# Editing a minibinder against HypC

The target is the hydrogenase assembly protein HypC from Pseudomonadota.

Target sequence: MCMAIPSRIVALDGMMATVECFGEQRDVSLILLVDEVVLGDYVLVQAGRFAYQRIEAEPAQEALRAFSEIIAAS

Starting binder sequence: SPEELRIFRIILDSIKDIVLSLVPKVEDPLLFLDKVRRIFERLASKVDPKKRRIFEEVMREIEEKVYEYVRNQ

Here is the predicted structure of the unmutated complex.
């Protein structure tokens, strides 16, 4: 499933970051990202491996709530 | 801002993709669609008119695909 689910940066290491989404952590590449990021920023991740867009916290949190509600309704 | 709306549309398109991926897996697709519509209506009520129009566009696309799926079963 190709999804733009917001993920929060919890660790940075050069061009790699660890992100958290719904309590699960994964490593993603920052090589496609044009914006600088810091710990706690939210990013959109492509193909589960590449961060490509930094987004503001409020819209990220709203999207995560919506994803949760949709999955629960299924 | 135009950039904010672009990002917002990307996120909503992803929600649409999730909804559509779940449709074949749910027991009652029309009941699921009704629940999704209610969620979208609540979320759309909290945002400005430009974002609300995007919610409406995406919801319409979801409806069309779900009705098409049901019609072809």
């Amino acid at each position: 499933m190709c999804m733009a689910i917001p993920s929060r940066i919890v660790a940075l290491d050069g061009m790699m970051a660890t992100v958290e989404c719904f309590g699960e952590q994964r490593d993603v590449s920052l090589i496609l990202l044009v914006d600088e990021v810091v710990l706690g920023d939210y990013v959109l991740v492509q193909a589960g491996r590449f961060a490509y867009q930094r987004i503001e916290a409020e819209p990220a949190q709203e999207a995560l709530r919506a994803f949760s509600e949709i999955i629960a309704a299924s | 801002s135009p950039e904010e709306l672009r990002i917002f549309r990307i996120i909503l398109d992803s929600i649409k993709d999730i909804v559509l991926s779940l449709v074949p897996k749910v027991e009652d697709p029309l009941l699921f669609l009704d629940k999704v519509r209610r969620i979208f209506e609540r979320l759309a009520s909290k945002v400005d008119p430009k974002k609300r129009r995007i919610f409406e566009e995406v919801m319409r696309e979801i409806e069309e695909k779900v009705y098409e799926y049901v019609r072809n079963q």

All structures and binding effects described here are computed, not measured.

## Round 1: S14A and V19F

In the binder's first helix, S14 rests against target A4 and hydrogen-bonds to its backbone, while V19 contacts target I70. Together, S14A and V19F are predicted to weaken binding greatly, so the start remains the working design.

The variant has no reliable modelled placement. Alanine cannot make the side-chain hydrogen bond, and phenylalanine may crowd target I70, but either edit could be responsible.

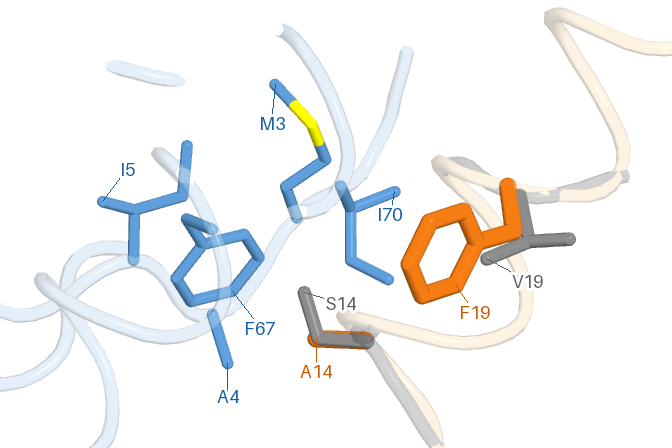
S14A and V19F overlaid on the earlier pose, with old side chains gray, new ones orange, and target M3, A4, I5, F67 and I70 blue. Dashes in these pictures mark polar contacts in a single prediction; the text follows the consensus of the predictions, so the two can differ.

## Round 2: I15M

Binder I15, in the first helix, touches target F67. I15M is expected to help, and it enters the working design.

Methionine keeps that contact and reaches A63, A66 and I70 on the target helix, while binder I18 picks up target I5. The longer, flexible chain probably covers this nonpolar face more fully.

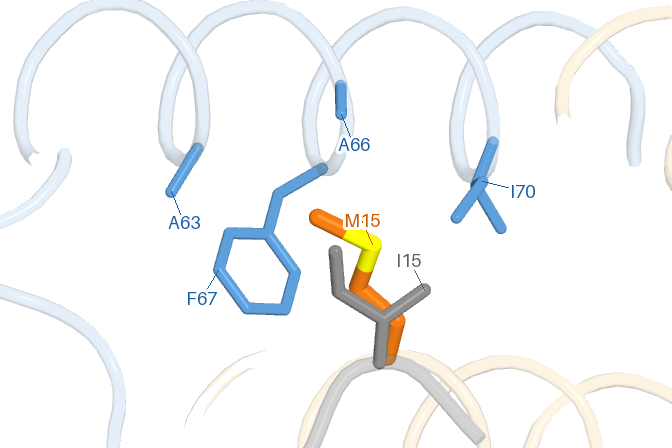
I15M beside target A63, A66, F67 and I70.

## Round 3: E3D and I11R

In the first helix, binder E3 grazes target Q53, and binder I11 lightly brushes target I55, A63 and F67. The pair E3D and I11R is predicted to destabilize the complex severely and is dropped.

D3 has no stable contact, and R11 only skims target A4, P59 and A63. Binder S14 loses target F67, and binder M15 loses target A63. A charge in nonpolar surroundings is a plausible cause, although the edits are not tested separately.

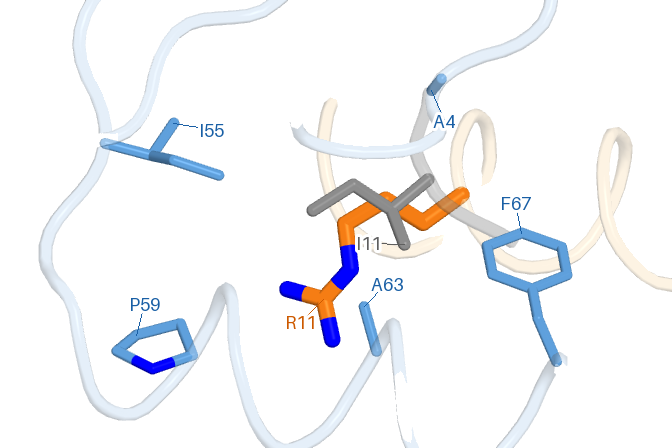
I11R with target A4, I55, P59, A63 and F67.

## Round 4: I7T and F40W

Binder I7 lies against target Q53, and F40, in the binder's second helix, just reaches target I70. Combining I7T with F40W is expected to hurt, so neither is kept.

T7 hydrogen-bonds to target Q53, and W40 settles against target I70. These contacts may not repay the loss of isoleucine's nonpolar surface or the cost of fitting a larger ring.

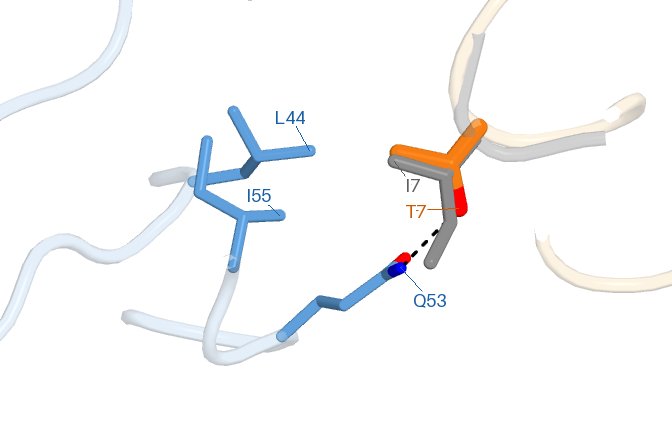
I7T near target L44, Q53 and I55.

## Round 5: M15V

Binder M15 spans target A63, A66, F67 and I70. Shortening it to valine is predicted to impair binding, and methionine stays.

V15 holds only target F67. Binder F32 and L43 gain target I70 and A66, respectively, but binder S14 loses target F67. Valine and isoleucine both trail methionine, which suggests that reach matters here.

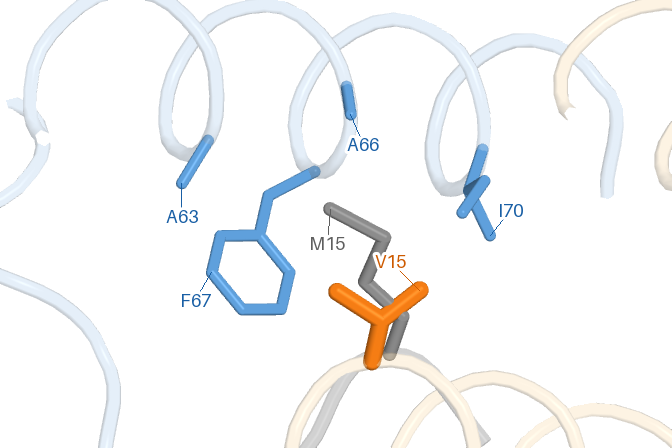
M15V facing target A63, A66, F67 and I70.

## Round 6: K35F

From the second helix, binder K35 leans on target A73. K35F is predicted to be harmful and is set aside.

The ring still meets A73, and binder F32 gains target I70 as binder M15 loses it. Binder K46 forms a salt bridge with target E62 but nears the like-charged target R65. This rearrangement may cost more than it returns.

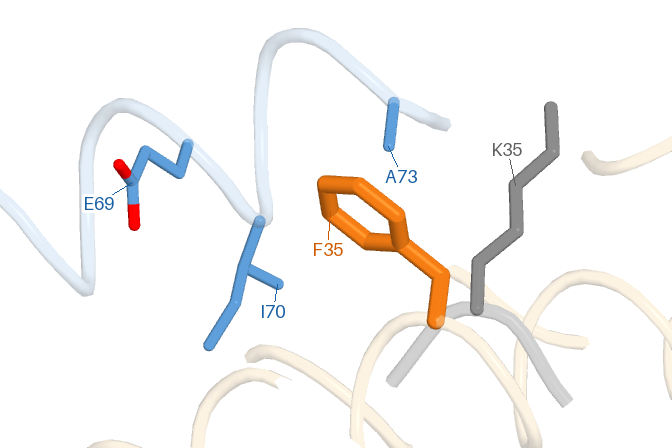
K35F alongside target E69, I70 and A73.

## Round 7: I39M and R42Y

In the second helix, binder I39 contacts target E69 and I70, and binder R42 forms a salt bridge with E69. I39M with R42Y is predicted to weaken binding sharply, leaving the working design unchanged.

No dependable bound arrangement emerges. Tyrosine cannot replace the charge pairing, which is a likely cost, though methionine may also disturb the fit.

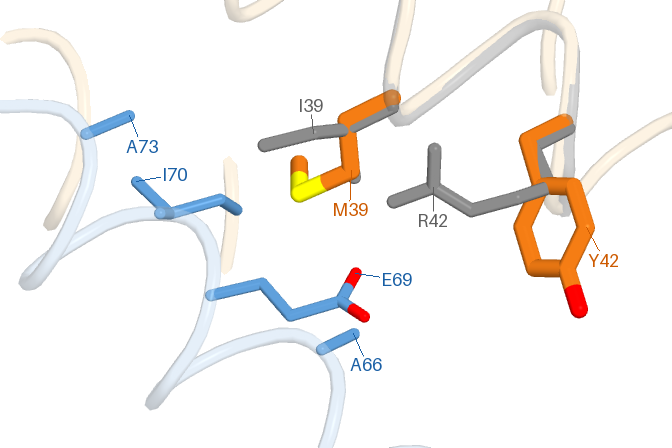
I39M and R42Y overlaid on the earlier pose, with target A66, E69, I70 and A73.

## Round 8: V26Y

V26 sits in a binder loop and touches target S74. V26Y is expected to hurt badly, so valine is retained.

The binder's position becomes uncertain, leaving no contacts to interpret. The large ring may not fit where the first two helices join.

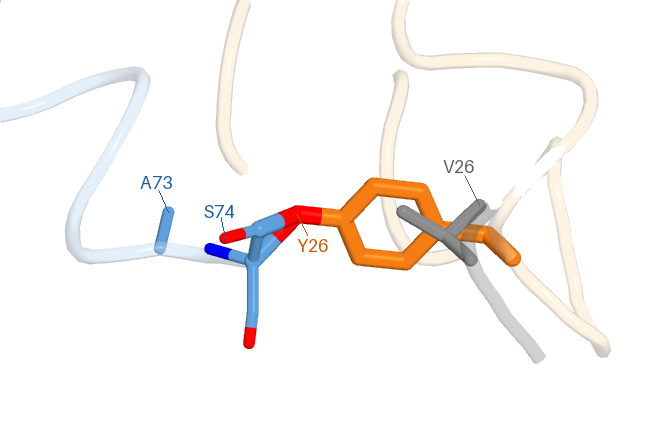
V26Y near target A73 and S74.

## Round 9: I10Y

Binder I10, in the first helix, makes glancing contact with target A4, L44 and Y52. I10Y is predicted to be harmless but of no clear benefit, and it is not carried forward.

Tyrosine sits more firmly against target A4. This position seems peripheral enough to accept a ring without gaining from it.

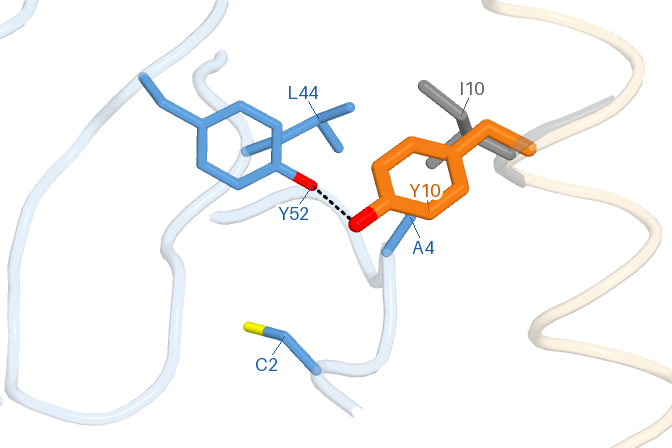
I10Y with target C2, A4, L44 and Y52.

## Round 10: F8H and I18L

In the first helix, binder F8 has no lasting target contact, while binder I18 meets target I5 and F67. F8H and I18L together are predicted to strengthen binding, and both join the working design.

H8 remains off the interface. L18 contacts target M3, F67, I70 and I71, and binder S14 gains target M3. Leucine's shape may suit this hydrophobic patch better, but a contribution from H8 cannot be excluded.

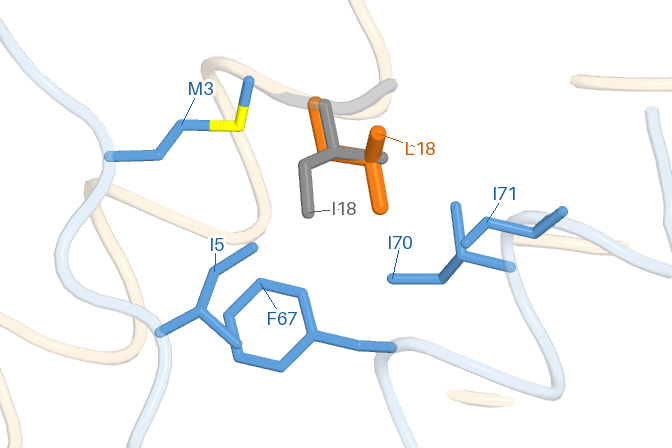
I18L among target M3, I5, F67, I70 and I71.

## Round 11: K51E

Binder K51 lies in the third helix, without persistent target contact. Reversing its charge with K51E is predicted to stabilize the complex, and the edit is kept.

E51 does not engage the target either. Binder I11 gains target F67 as binder L18 loses it, binder I39 gains target A66, and binder R42 approaches the positive target R65. These shifts do not clearly explain the result, which may reflect overall charge or the binder's own fold.

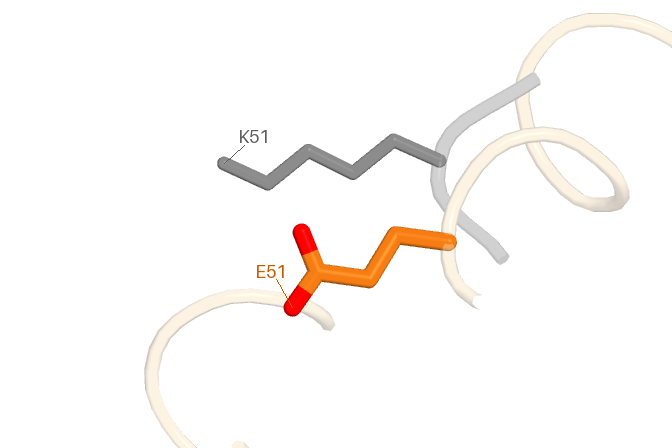
K51E, with no target residue close enough to draw.

## Round 12: E3S and I11V

Binder E3 skims target Q53, and binder I11 now rests on target F67. Pairing E3S with I11V is predicted to impair binding, and both are discarded.

S3 has no stable contact, V11 touches target L44 and F67, and binder R6 loses its hydrogen bond to target Q53. That loss may account for the decline, though it cannot be assigned to either edit.

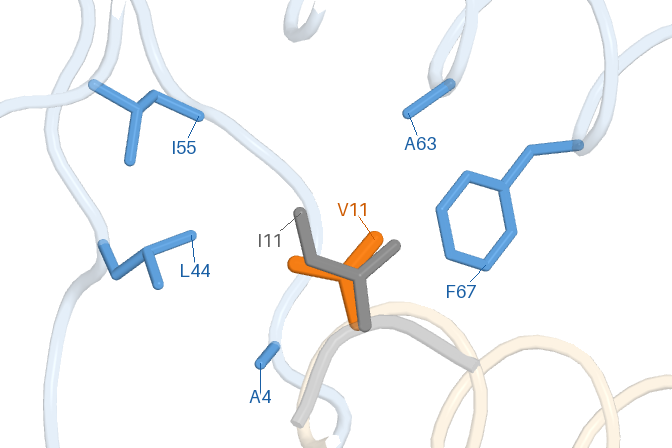
I11V with target A4, L44, I55, A63 and F67.

## Round 13: L18P and R42A

Binder L18 contacts target M3, I70 and I71. Binder R42 pairs with target E69 and lies against target R65 despite their shared charge. L18P plus R42A is predicted to be very harmful and is rejected.

The complex cannot be modelled with confidence. Proline probably distorts the first helix, and alanine cannot form the salt bridge. Either might suffice.

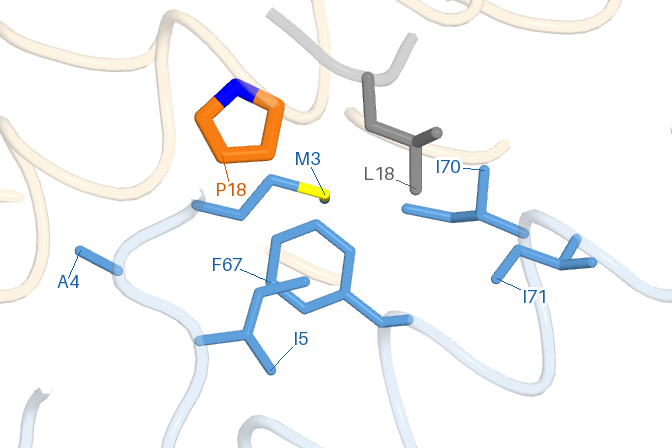
L18P near target M3, A4, I5, F67, I70 and I71.

## Round 14: V19D

Binder V19 sits against target I70. On its own, V19D is predicted to destabilize the complex greatly, so valine stays.

No trustworthy placement results. The likely reason is that aspartate would have to shed water beside a hydrocarbon side chain that cannot offset its charge.

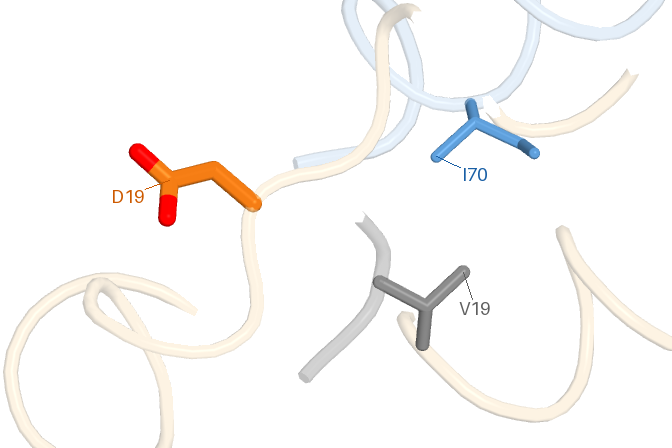
V19D overlaid on the earlier pose, next to target I70.

## Round 15: F32L

Binder F32, in the second helix, covers target I70, A73 and S74. F32L is expected to leave binding about the same, and the working design keeps phenylalanine.

Leucine retains only target A73, suggesting that the ring's wider reach adds little.

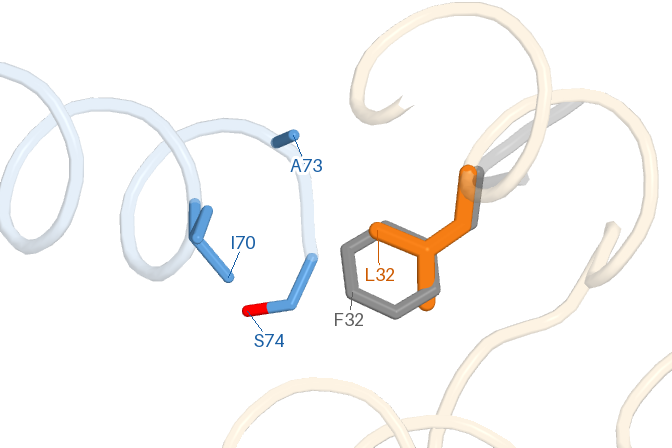
F32L beside target I70, A73 and S74.

## Round 16: D17F

In the first helix, binder D17 makes only faint contact with target M3. D17F is predicted to weaken binding and is not adopted.

Phenylalanine lies against M3, so the contacts do not explain the decline. An otherwise exposed ring may be a poor substitute for a well-hydrated aspartate.

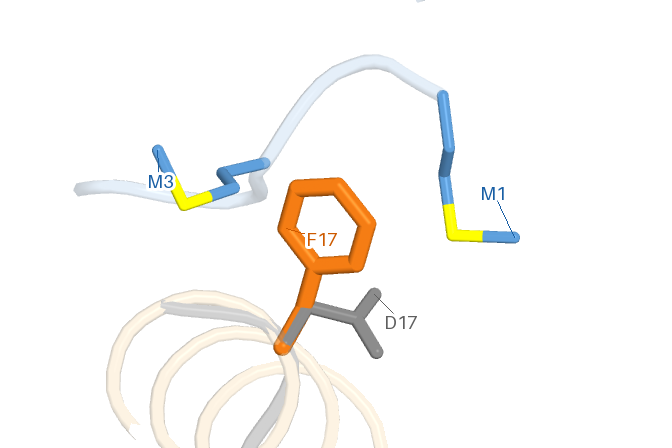
D17F near target M1 and M3.

## The final design and what HypC wants

The best design is the one from round 11, carrying F8H, I15M, I18L and K51E. It is predicted to bind far better than the start.

Final binder sequence: SPEELRIHRIILDSMKDLVLSLVPKVEDPLLFLDKVRRIFERLASKVDPKERRIFEEVMREIEEKVYEYVRNQ

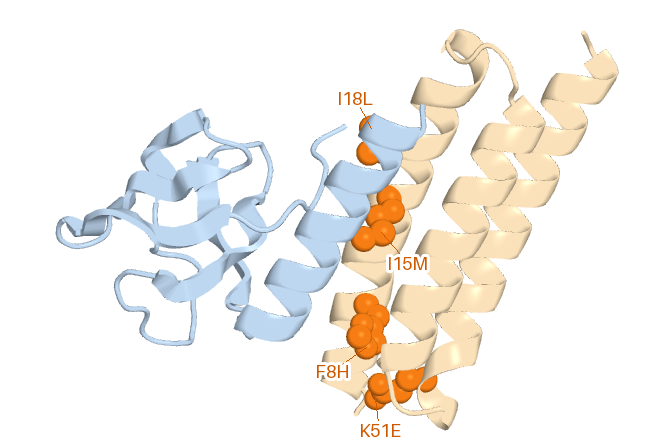
The final complex, with the target pale blue, the binder pale orange, and side chains that differ from the start as orange spheres.

The predictions favor nonpolar side chains fitted to the target helix around F67 and I70. On the binder, that means a long, flexible methionine at 15, with aliphatic I11, L18, V19 and I39 around it. Binder L22, V26, F32 and K35 cover the end of that helix at target A73 and S74. There is some freedom at the margins, where binder position 32 accepts leucine and position 10 accepts tyrosine.

The favored designs also keep polar links around this core. In the final model, binder S14 hydrogen-bonds to the backbone of target A4, and binder R6 to target Q53, while binder R42 and K46 form salt bridges with target E69 and E62. Away from the interface, glutamate is preferred to lysine at binder position 51.

The predictions argue against shortening binder residue 15, placing aspartate at 19, or introducing aromatic rings at 17, 26 or 35. Paired edits suggest, less certainly, avoiding arginine at 11, proline at 18, and the loss of S14 or R42. An added contact does not by itself mean stronger predicted binding.